User: The target is the toxin RelG: MVWTIEFQEKPLKQLEKLGKTNATRIVSFLTDRIAMDGNPRRTGQALQGSELGNYWRYRVGDYRILCDIQDNKLVVLVIEIGHRKEVYR
The starting binder is a nanobody, numbered sequentially along its chain: QVQLQESGGGLVQAGGSLRLSCAASERSLSDYNVGWFRQGPGKEREFAAAILWIVGITYYADSVKGRFTISRDNDKNTVYLQMNSLKPDDTAVYYCAAVSKGRIPPNFEADAYDYWGQGTQVTVSS

Backbone model:
């Protein structure tokens, strides 16, 4: 089963502001997770308080990647990219 | 809608080089993920290379890695495929294709690309 990666507008802009190395790491992780594994929930963690386990968080270096896993569409939707040191804004 | 036109195909000896161009109109390619696909005689269309909207993020099929380089020139609204060390097995019609930024197709499957050029023939003689 193969999943499409989609990005909301905010994380798209966040990726464009990251340096090439960090953006490549994040995108390559997401691509490999979806393309290679076929189970987006094999790694990462359900976001605490997620009612249906659809919101999932991955760690890539110092970044946290919040996703909405849409099983009916086979889409992993990236909704936010956060840096560990910039948690408070 | 983005409109795509490939060019640069032709006949080349094994070991030679060609550069393909994928020129876009109506929209800026900076807003798209672009891929190159190829279809050889009697074969299914296969992924060759992709370049994402984020500068410098590229992917290659194992069969072309190290020989092909995909690149983007946003000022010319064009994506290139530099093909070096060509082999007879590289003979194919080459297509460029695009999908809006913010969507990365699974395994860069052709079915997930929305916009396609008409193709350009590359023939590599032995």
């Amino acid at each position: 089963m193969v999943w499409t990666i989609e990005f909301q507008e905010k994380p798209l802009k966040q990726l464009e502001k990251l340096g090439k190395t960090n953006a490549t790491r994040i995108v390559s992780f997401l691509t490999d997770r979806i393309a290679m594994d076929g189970n987006p929930r094999r790694t990462g963690q359900a976001l605490q308080g997620s009612e249906l386990g659809n919101y999932w968080r991955y760690r890539v270096g110092d970044y946290r990647i919040l996703c909405d896993i849409q099983d009916n569409k086979l889409v992993v939707l990236v909704i936010e990219i956060g840096h560990r040191k910039e948690v408070y804004r | 809608q983005v409109q795509l036109q490939e060019s640069g195909g032709g006949l080349v000896q094994a070991g030679g080089s060609l550069r393909l161009s994928c020129a876009a109109s109506e929209r800026s390619l900076s807003d798209y993920n672009v891929g190159w696909f190829r279809q050889g005689p009697g074969k299914e269309r296969e992924f060759a290379a992709a370049i994402l909207w984020i500068v410098g993020i590229t992917y290659y099929a194992d069969s072309v890695k190290g020989r092909f380089t995909i690149s983007r020139d946003n000022d010319k609204n064009t994506v290139y495929l530099q093909m070096n060390s060509l082999k007879p097995d590289d003979t194919a019609v080459y297509y460029c294709a695009a999908v809006s930024k913010g969507r990365i197709p699974p395994n860069f499957e052709a079915d997930a690309y929305d916009y396609w050029g008409q193709g350009t023939q590359v023939t590599v003689s032995s």

Expert: Every structure and outcome here is a computer prediction, with no lab measurement behind it.

User: Binder G56 grazes target K20, R103 rests on target T4 and E6, and I104 packs against target I5 and F7, with a backbone hydrogen bond to I5. Is G56R/R103Y/I104F bad news for binding?

Expert: Yes, very bad news in the prediction. The variant has no reliable pose, so no contacts explain which substitution is responsible.

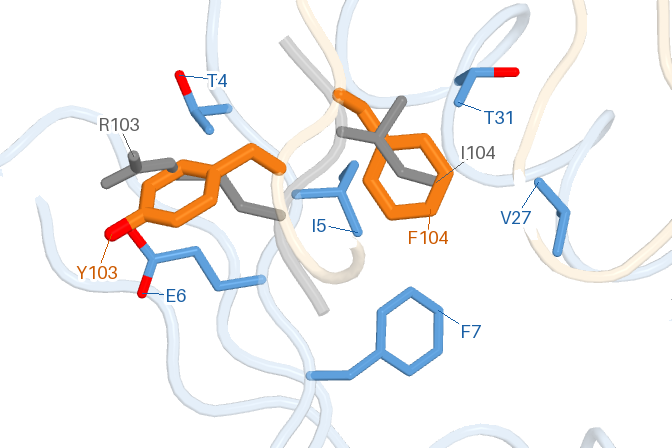
I104F and R103Y near target T4, I5, E6 and F7, with old side chains gray, new ones orange and target residues blue. The close-ups each come from a single predicted structure, whose polar contacts are dashed; the discussion ignores those that don't recur across predictions.

User: What's G56N likely to do to binding, given that glycine's light touch on target K20?

Expert: Likely nothing. N56 finds no lasting partner, so the starting design remains the running best.

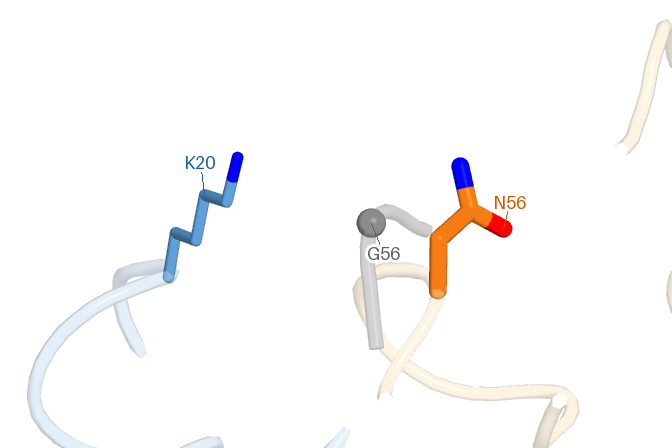
G56N beside target K20.

User: W53 in CDR2 lies against target F7, L12, L15 and E16, hydrogen-bonding to E16. Is binding lost with W53S?

Expert: No, predicted binding improves, making this the running best. S53 has no steady contact, but binder I54 trades target A23 for L12, and binder V55 reaches target K20. Removing the bulky ring may let the loop settle better.

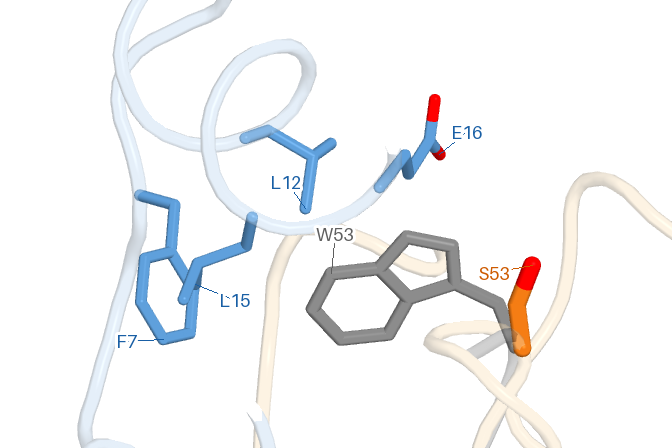
W53S with target F7, L12, L15 and E16.

User: I57 sits on the target helix at T24 and V27. Is I57A a gain-of-affinity substitution?

Expert: No, it reduces predicted affinity. Alanine loses both contacts, and binder V55 leaves target K20. A methyl group is probably too short to cover this patch.

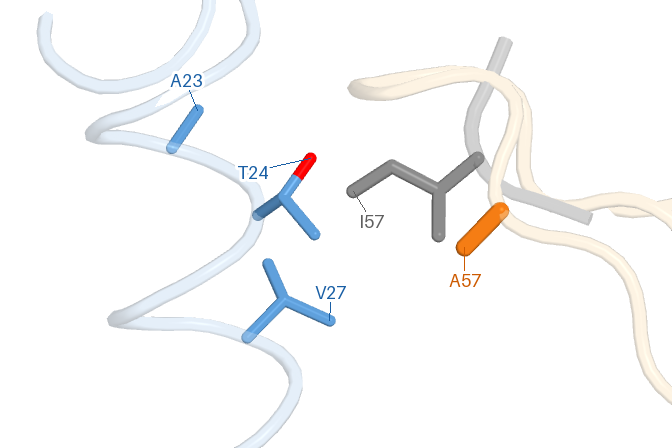
I57A with target A23, T24 and V27.

User: S53 has no regular partner on the target. Tell me if S53A compromises binding.

Expert: No, predicted binding is intact. A53 has none either, though binder Y59 now meets target T31. Small size seems to matter more than the hydroxyl here. The running best keeps serine.

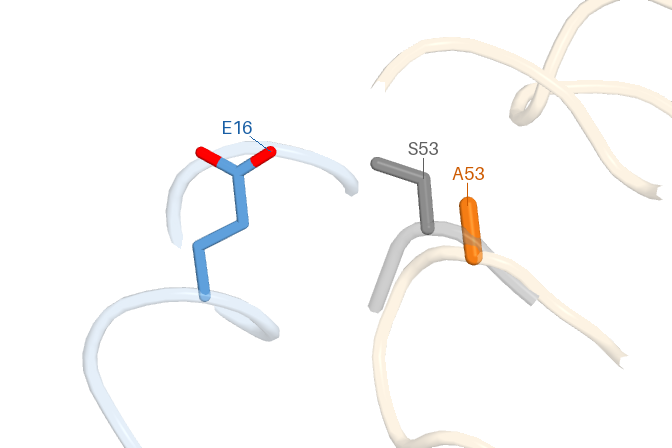
S53A near target E16.

User: Next to I57 on target T24 and V27, binder Y59 brushes target V27, S28 and T31. Is I57Y/Y59G bad news?

Expert: Yes, predicted binding falls sharply. Y57 only skims target S28 and D32, G59 loses touch, and binder V55 shifts from target K20 to V27. The ring may fit poorly, though losing Y59 could also contribute.

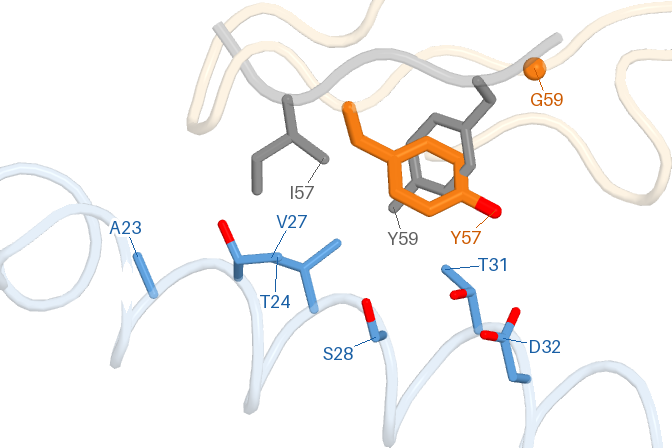
I57Y/Y59G with target T24, V27, S28, T31 and D32.

User: From those same contacts, what's I57T/Y59F likely to do?

Expert: Likely diminish binding. F59 packs against target T31, but T57 only just reaches V27. As with alanine, reduced hydrophobic cover is a plausible cause.

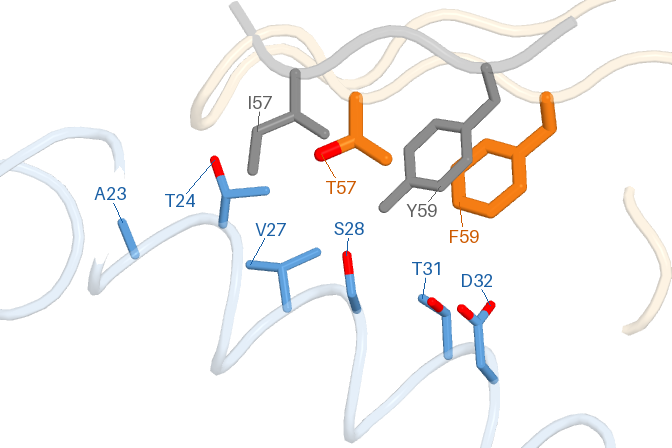
I57T/Y59F with target T24, V27 and T31.

User: I104 in CDR3 bonds to the backbone of target I5 and now nestles among I5, F7 and T31. Is binding lost with I104Q?

Expert: Yes, predicted binding declines steeply, leaving no dependable pose. A polar amide probably suits this largely hydrophobic spot badly, and may unsettle the backbone pairing too.

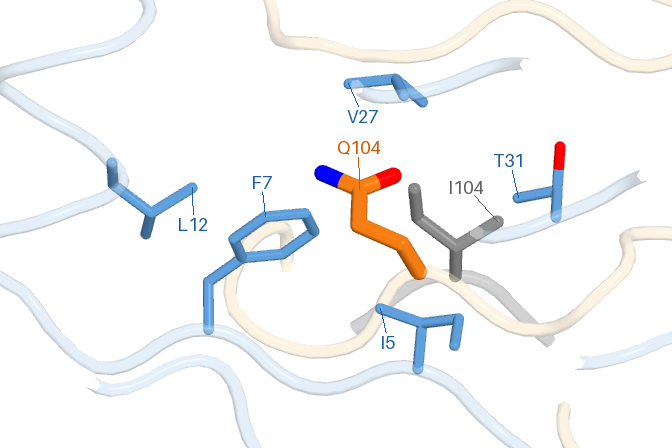
I104Q with target I5, F7 and T31.

User: Binder K101 lies on target L12 and forms a salt bridge with E16, while I57 and Y59 face the helix around target V27. Does I57Y/Y59L/K101I gain affinity?

Expert: No, predicted affinity drops heavily. Y57 contacts target T24, V27 and S28 and hydrogen-bonds to D32, but L59 merely grazes D32, and I101 just brushes L12. Losing the salt bridge may hurt, although the other Y57 variant fares very poorly with lysine present.

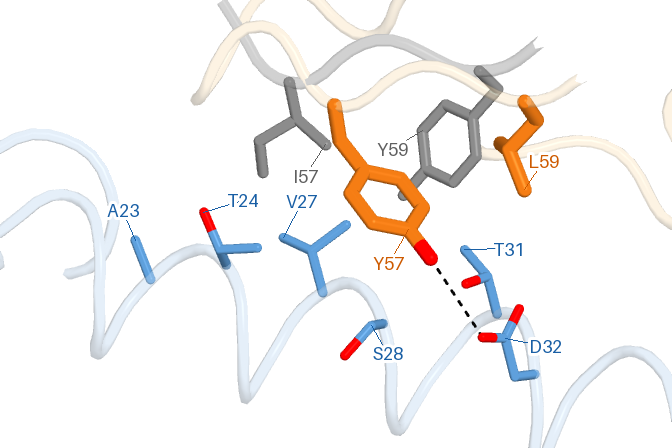
I57Y and Y59L with target T24, V27, S28 and D32.

User: Binder G102 forms a backbone hydrogen bond with target F7, and I57 and Y59 sit as before. Tell me if I57L/Y59H/G102V compromises binding.

Expert: No, predicted binding holds, and the running best stands. L57 covers target K20, T24 and V27, H59 has no steady contact, and V102 keeps the backbone bond. Binder I54 also reaches target F7. Leucine seems a workable aliphatic substitute.

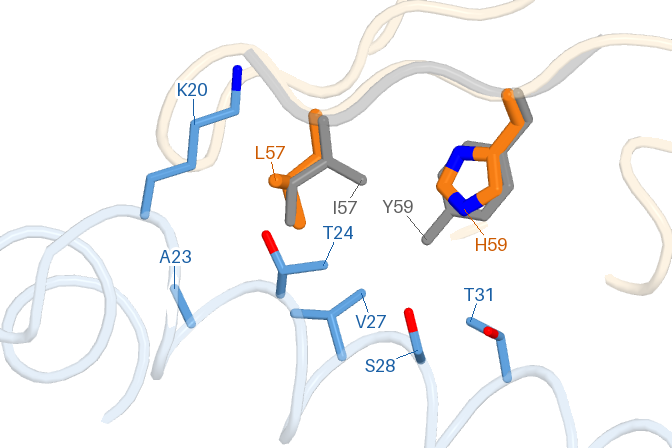
I57L/Y59H with target K20, T24, V27 and T31.

User: Besides G102 on target F7, CDR3 places P106 over target V2, W3 and T4. Is G102Y/P106V bad news?

Expert: No, the prediction is good news, and this becomes the running best. Y102 keeps the backbone bond, packs against target E9 and L12, and hydrogen-bonds to E9. V106, with the backbone NH that proline lacks, bonds to target W3 and contacts W3, T4, I5, I34 and A35. Binder Y59 also gains a hydrogen bond to target S28. Either substitution could supply the benefit.

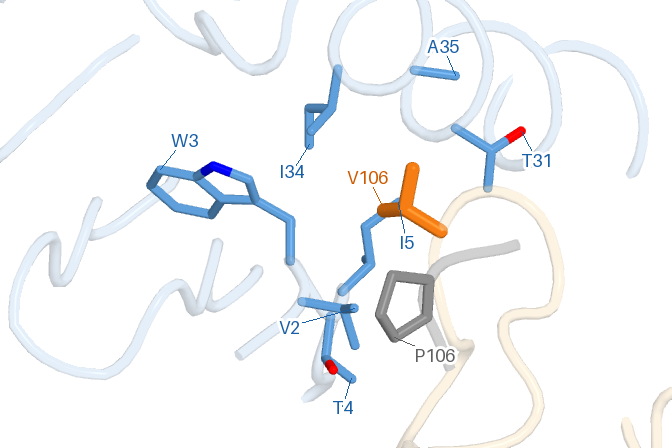
P106V with target W3, T4, I5, I34 and A35.

User: Binder V55 now touches target E16 and K20. What's V55P likely to do?

Expert: Likely nothing. Proline keeps E16 and gives up K20, suggesting that contact is dispensable. Valine stays in the running best.

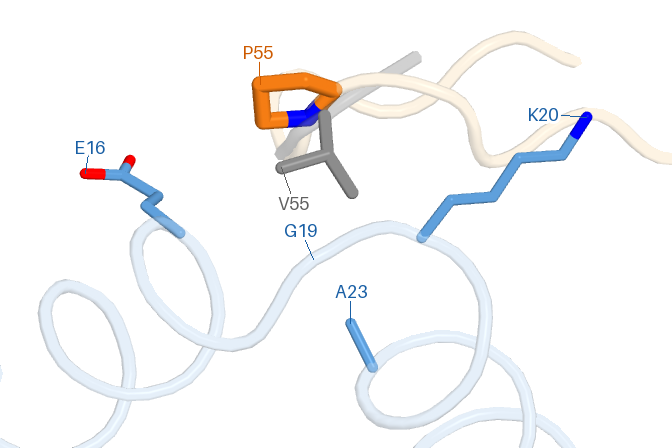
V55P with target E16 and K20.

User: V55 still touches those two, binder P105 skims target W3 and T4, and V106 pairs with W3 amid T4, I5, I34 and A35. Is binding lost with V55P/P105S/V106P?

Expert: No, it's predicted to strengthen, giving a new running best. P55 rests on target E16, S105 has no lasting contact, and the restored P106 lies against V2, T31, A35 and M36. Binder S53 gains a hydrogen bond and K101 a salt bridge to target E16, while Y102 adds packing on F7. The bonds to target W3 and S28 disappear. Since V55P alone is neutral, the CDR3 changes probably contribute, perhaps by reseating the loop.

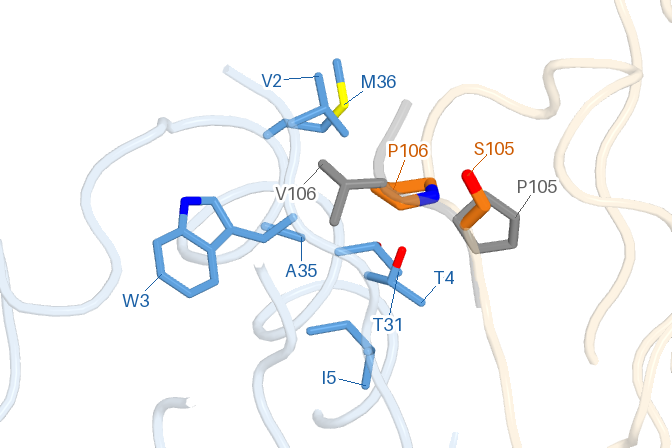
V106P and P105S with target V2, W3, T31, A35 and M36.

User: S53 hydrogen-bonds to target E16, and binder I54 covers target L12, L15 and E16. Does S53N/I54M gain affinity?

Expert: No, it lowers predicted affinity. N53 barely reaches target L12 and E16, M54 trades E16 for V27, and binder K101 loses its salt bridge. The longer side chains may disturb the arrangement around E16, though their effects cannot be separated.

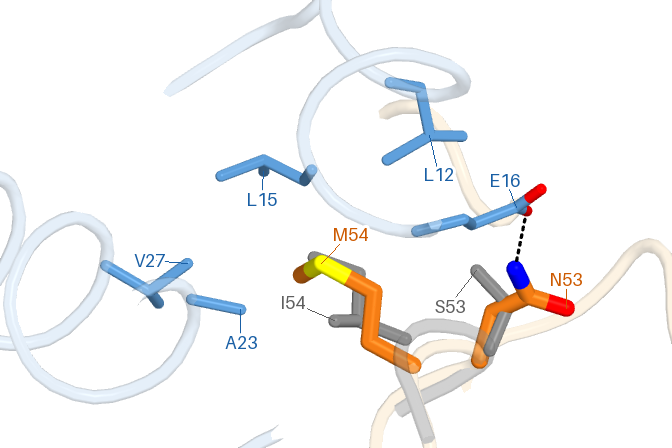
S53N/I54M with target L12, L15, E16 and V27.

User: Binder L52 grazes target V27, and Y102 spans target F7, Q8, E9 and L12. Tell me if L52V/Y102K compromises binding.

Expert: Yes, predicted binding is compromised. V52 loses touch, and K102 keeps only the backbone bond to F7, with no salt bridge to E9. Binder P55 slides from target E16 toward A23, T24 and V27, and S53 loses its hydrogen bond. The missing ring is a likely contributor.

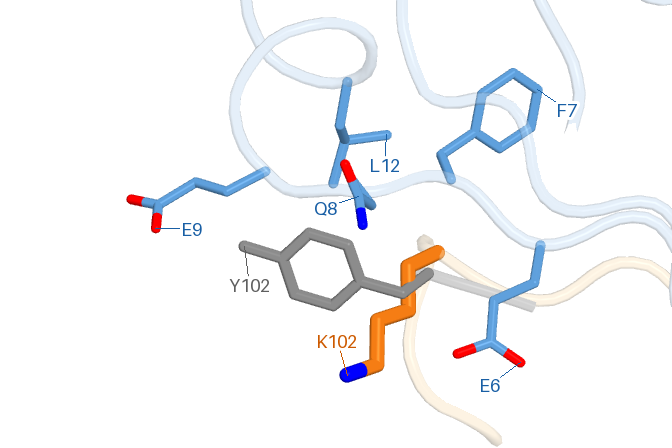
Y102K with target F7, Q8, E9 and L12.

User: R103 lies across target T4 and E6, and binder N107 brushes target V2 and M36. Is R103F/N107S bad news?

Expert: Yes, modelled binding weakens. F103 retains only E6, S107 keeps the same light contacts, and binder P106 leaves target V2. Arginine's positive charge may suit the acidic E6 better, but neither substitution appears alone.

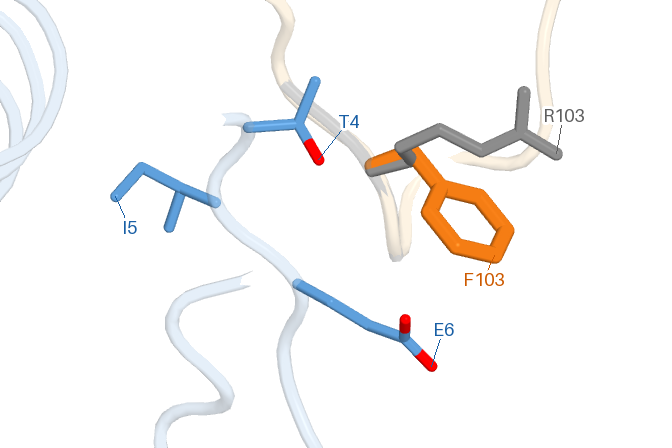
R103F with target T4 and E6.

User: Y102 covers target F7, Q8, E9 and L12, and P106 meets target V2, T31, A35 and M36. What's Y102N/P106T likely to do?

Expert: Likely diminish binding greatly. N102 adds a hydrogen bond to the F7 backbone but loses Q8, E9 and L12, while T106 keeps only T31 and A35. Binder S53 and P55 again leave target E16. Both smaller footprints probably cost nonpolar packing.

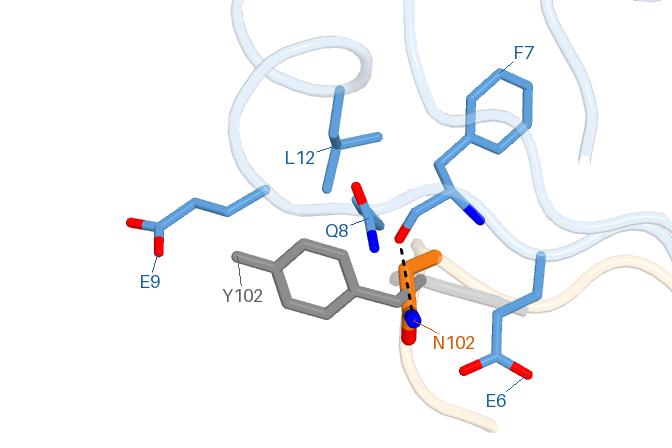
Y102N with target F7, Q8, E9 and L12.

User: Which design is best overall, and what does this target want?

Expert: The best carries W53S/V55P/G102Y/P105S, has a confidently modelled interface, and is predicted to bind far better than the start: QVQLQESGGGLVQAGGSLRLSCAASERSLSDYNVGWFRQGPGKEREFAAAILSIPGITYYADSVKGRFTISRDNDKNTVYLQMNSLKPDDTAVYYCAAVSKYRISPNFEADAYDYWGQGTQVTVSS

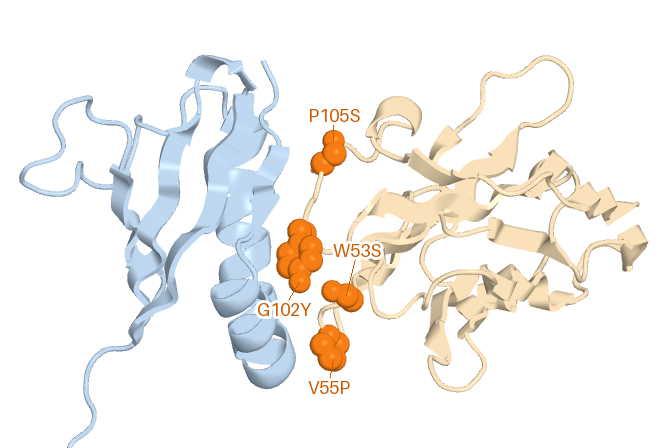
The final complex, with the target pale blue, the binder pale orange and side chains that differ from the start as orange spheres.

The predictions favor a CDR3 that pairs with the target's strand, through backbone bonds from binder 102 to F7 and from 104 to I5. They favor isoleucine at 104, and, on evidence from combined substitutions, tyrosine at 102, arginine at 103 near target E6, and proline at 106 against target V2, A35 and M36.

On the target's helices, they favor a small residue at binder 53 and a medium aliphatic one at 57, over V27. The best design also keeps I54 on target L12 and L15, and K101 paired with target E16. Binder positions 55 and 56 tolerate some change.

They disfavor tryptophan at 53, alanine at 57 and glutamine at 104. Variants with threonine or tyrosine at 57, or that give up Y102, also fare worse, though always alongside other substitutions.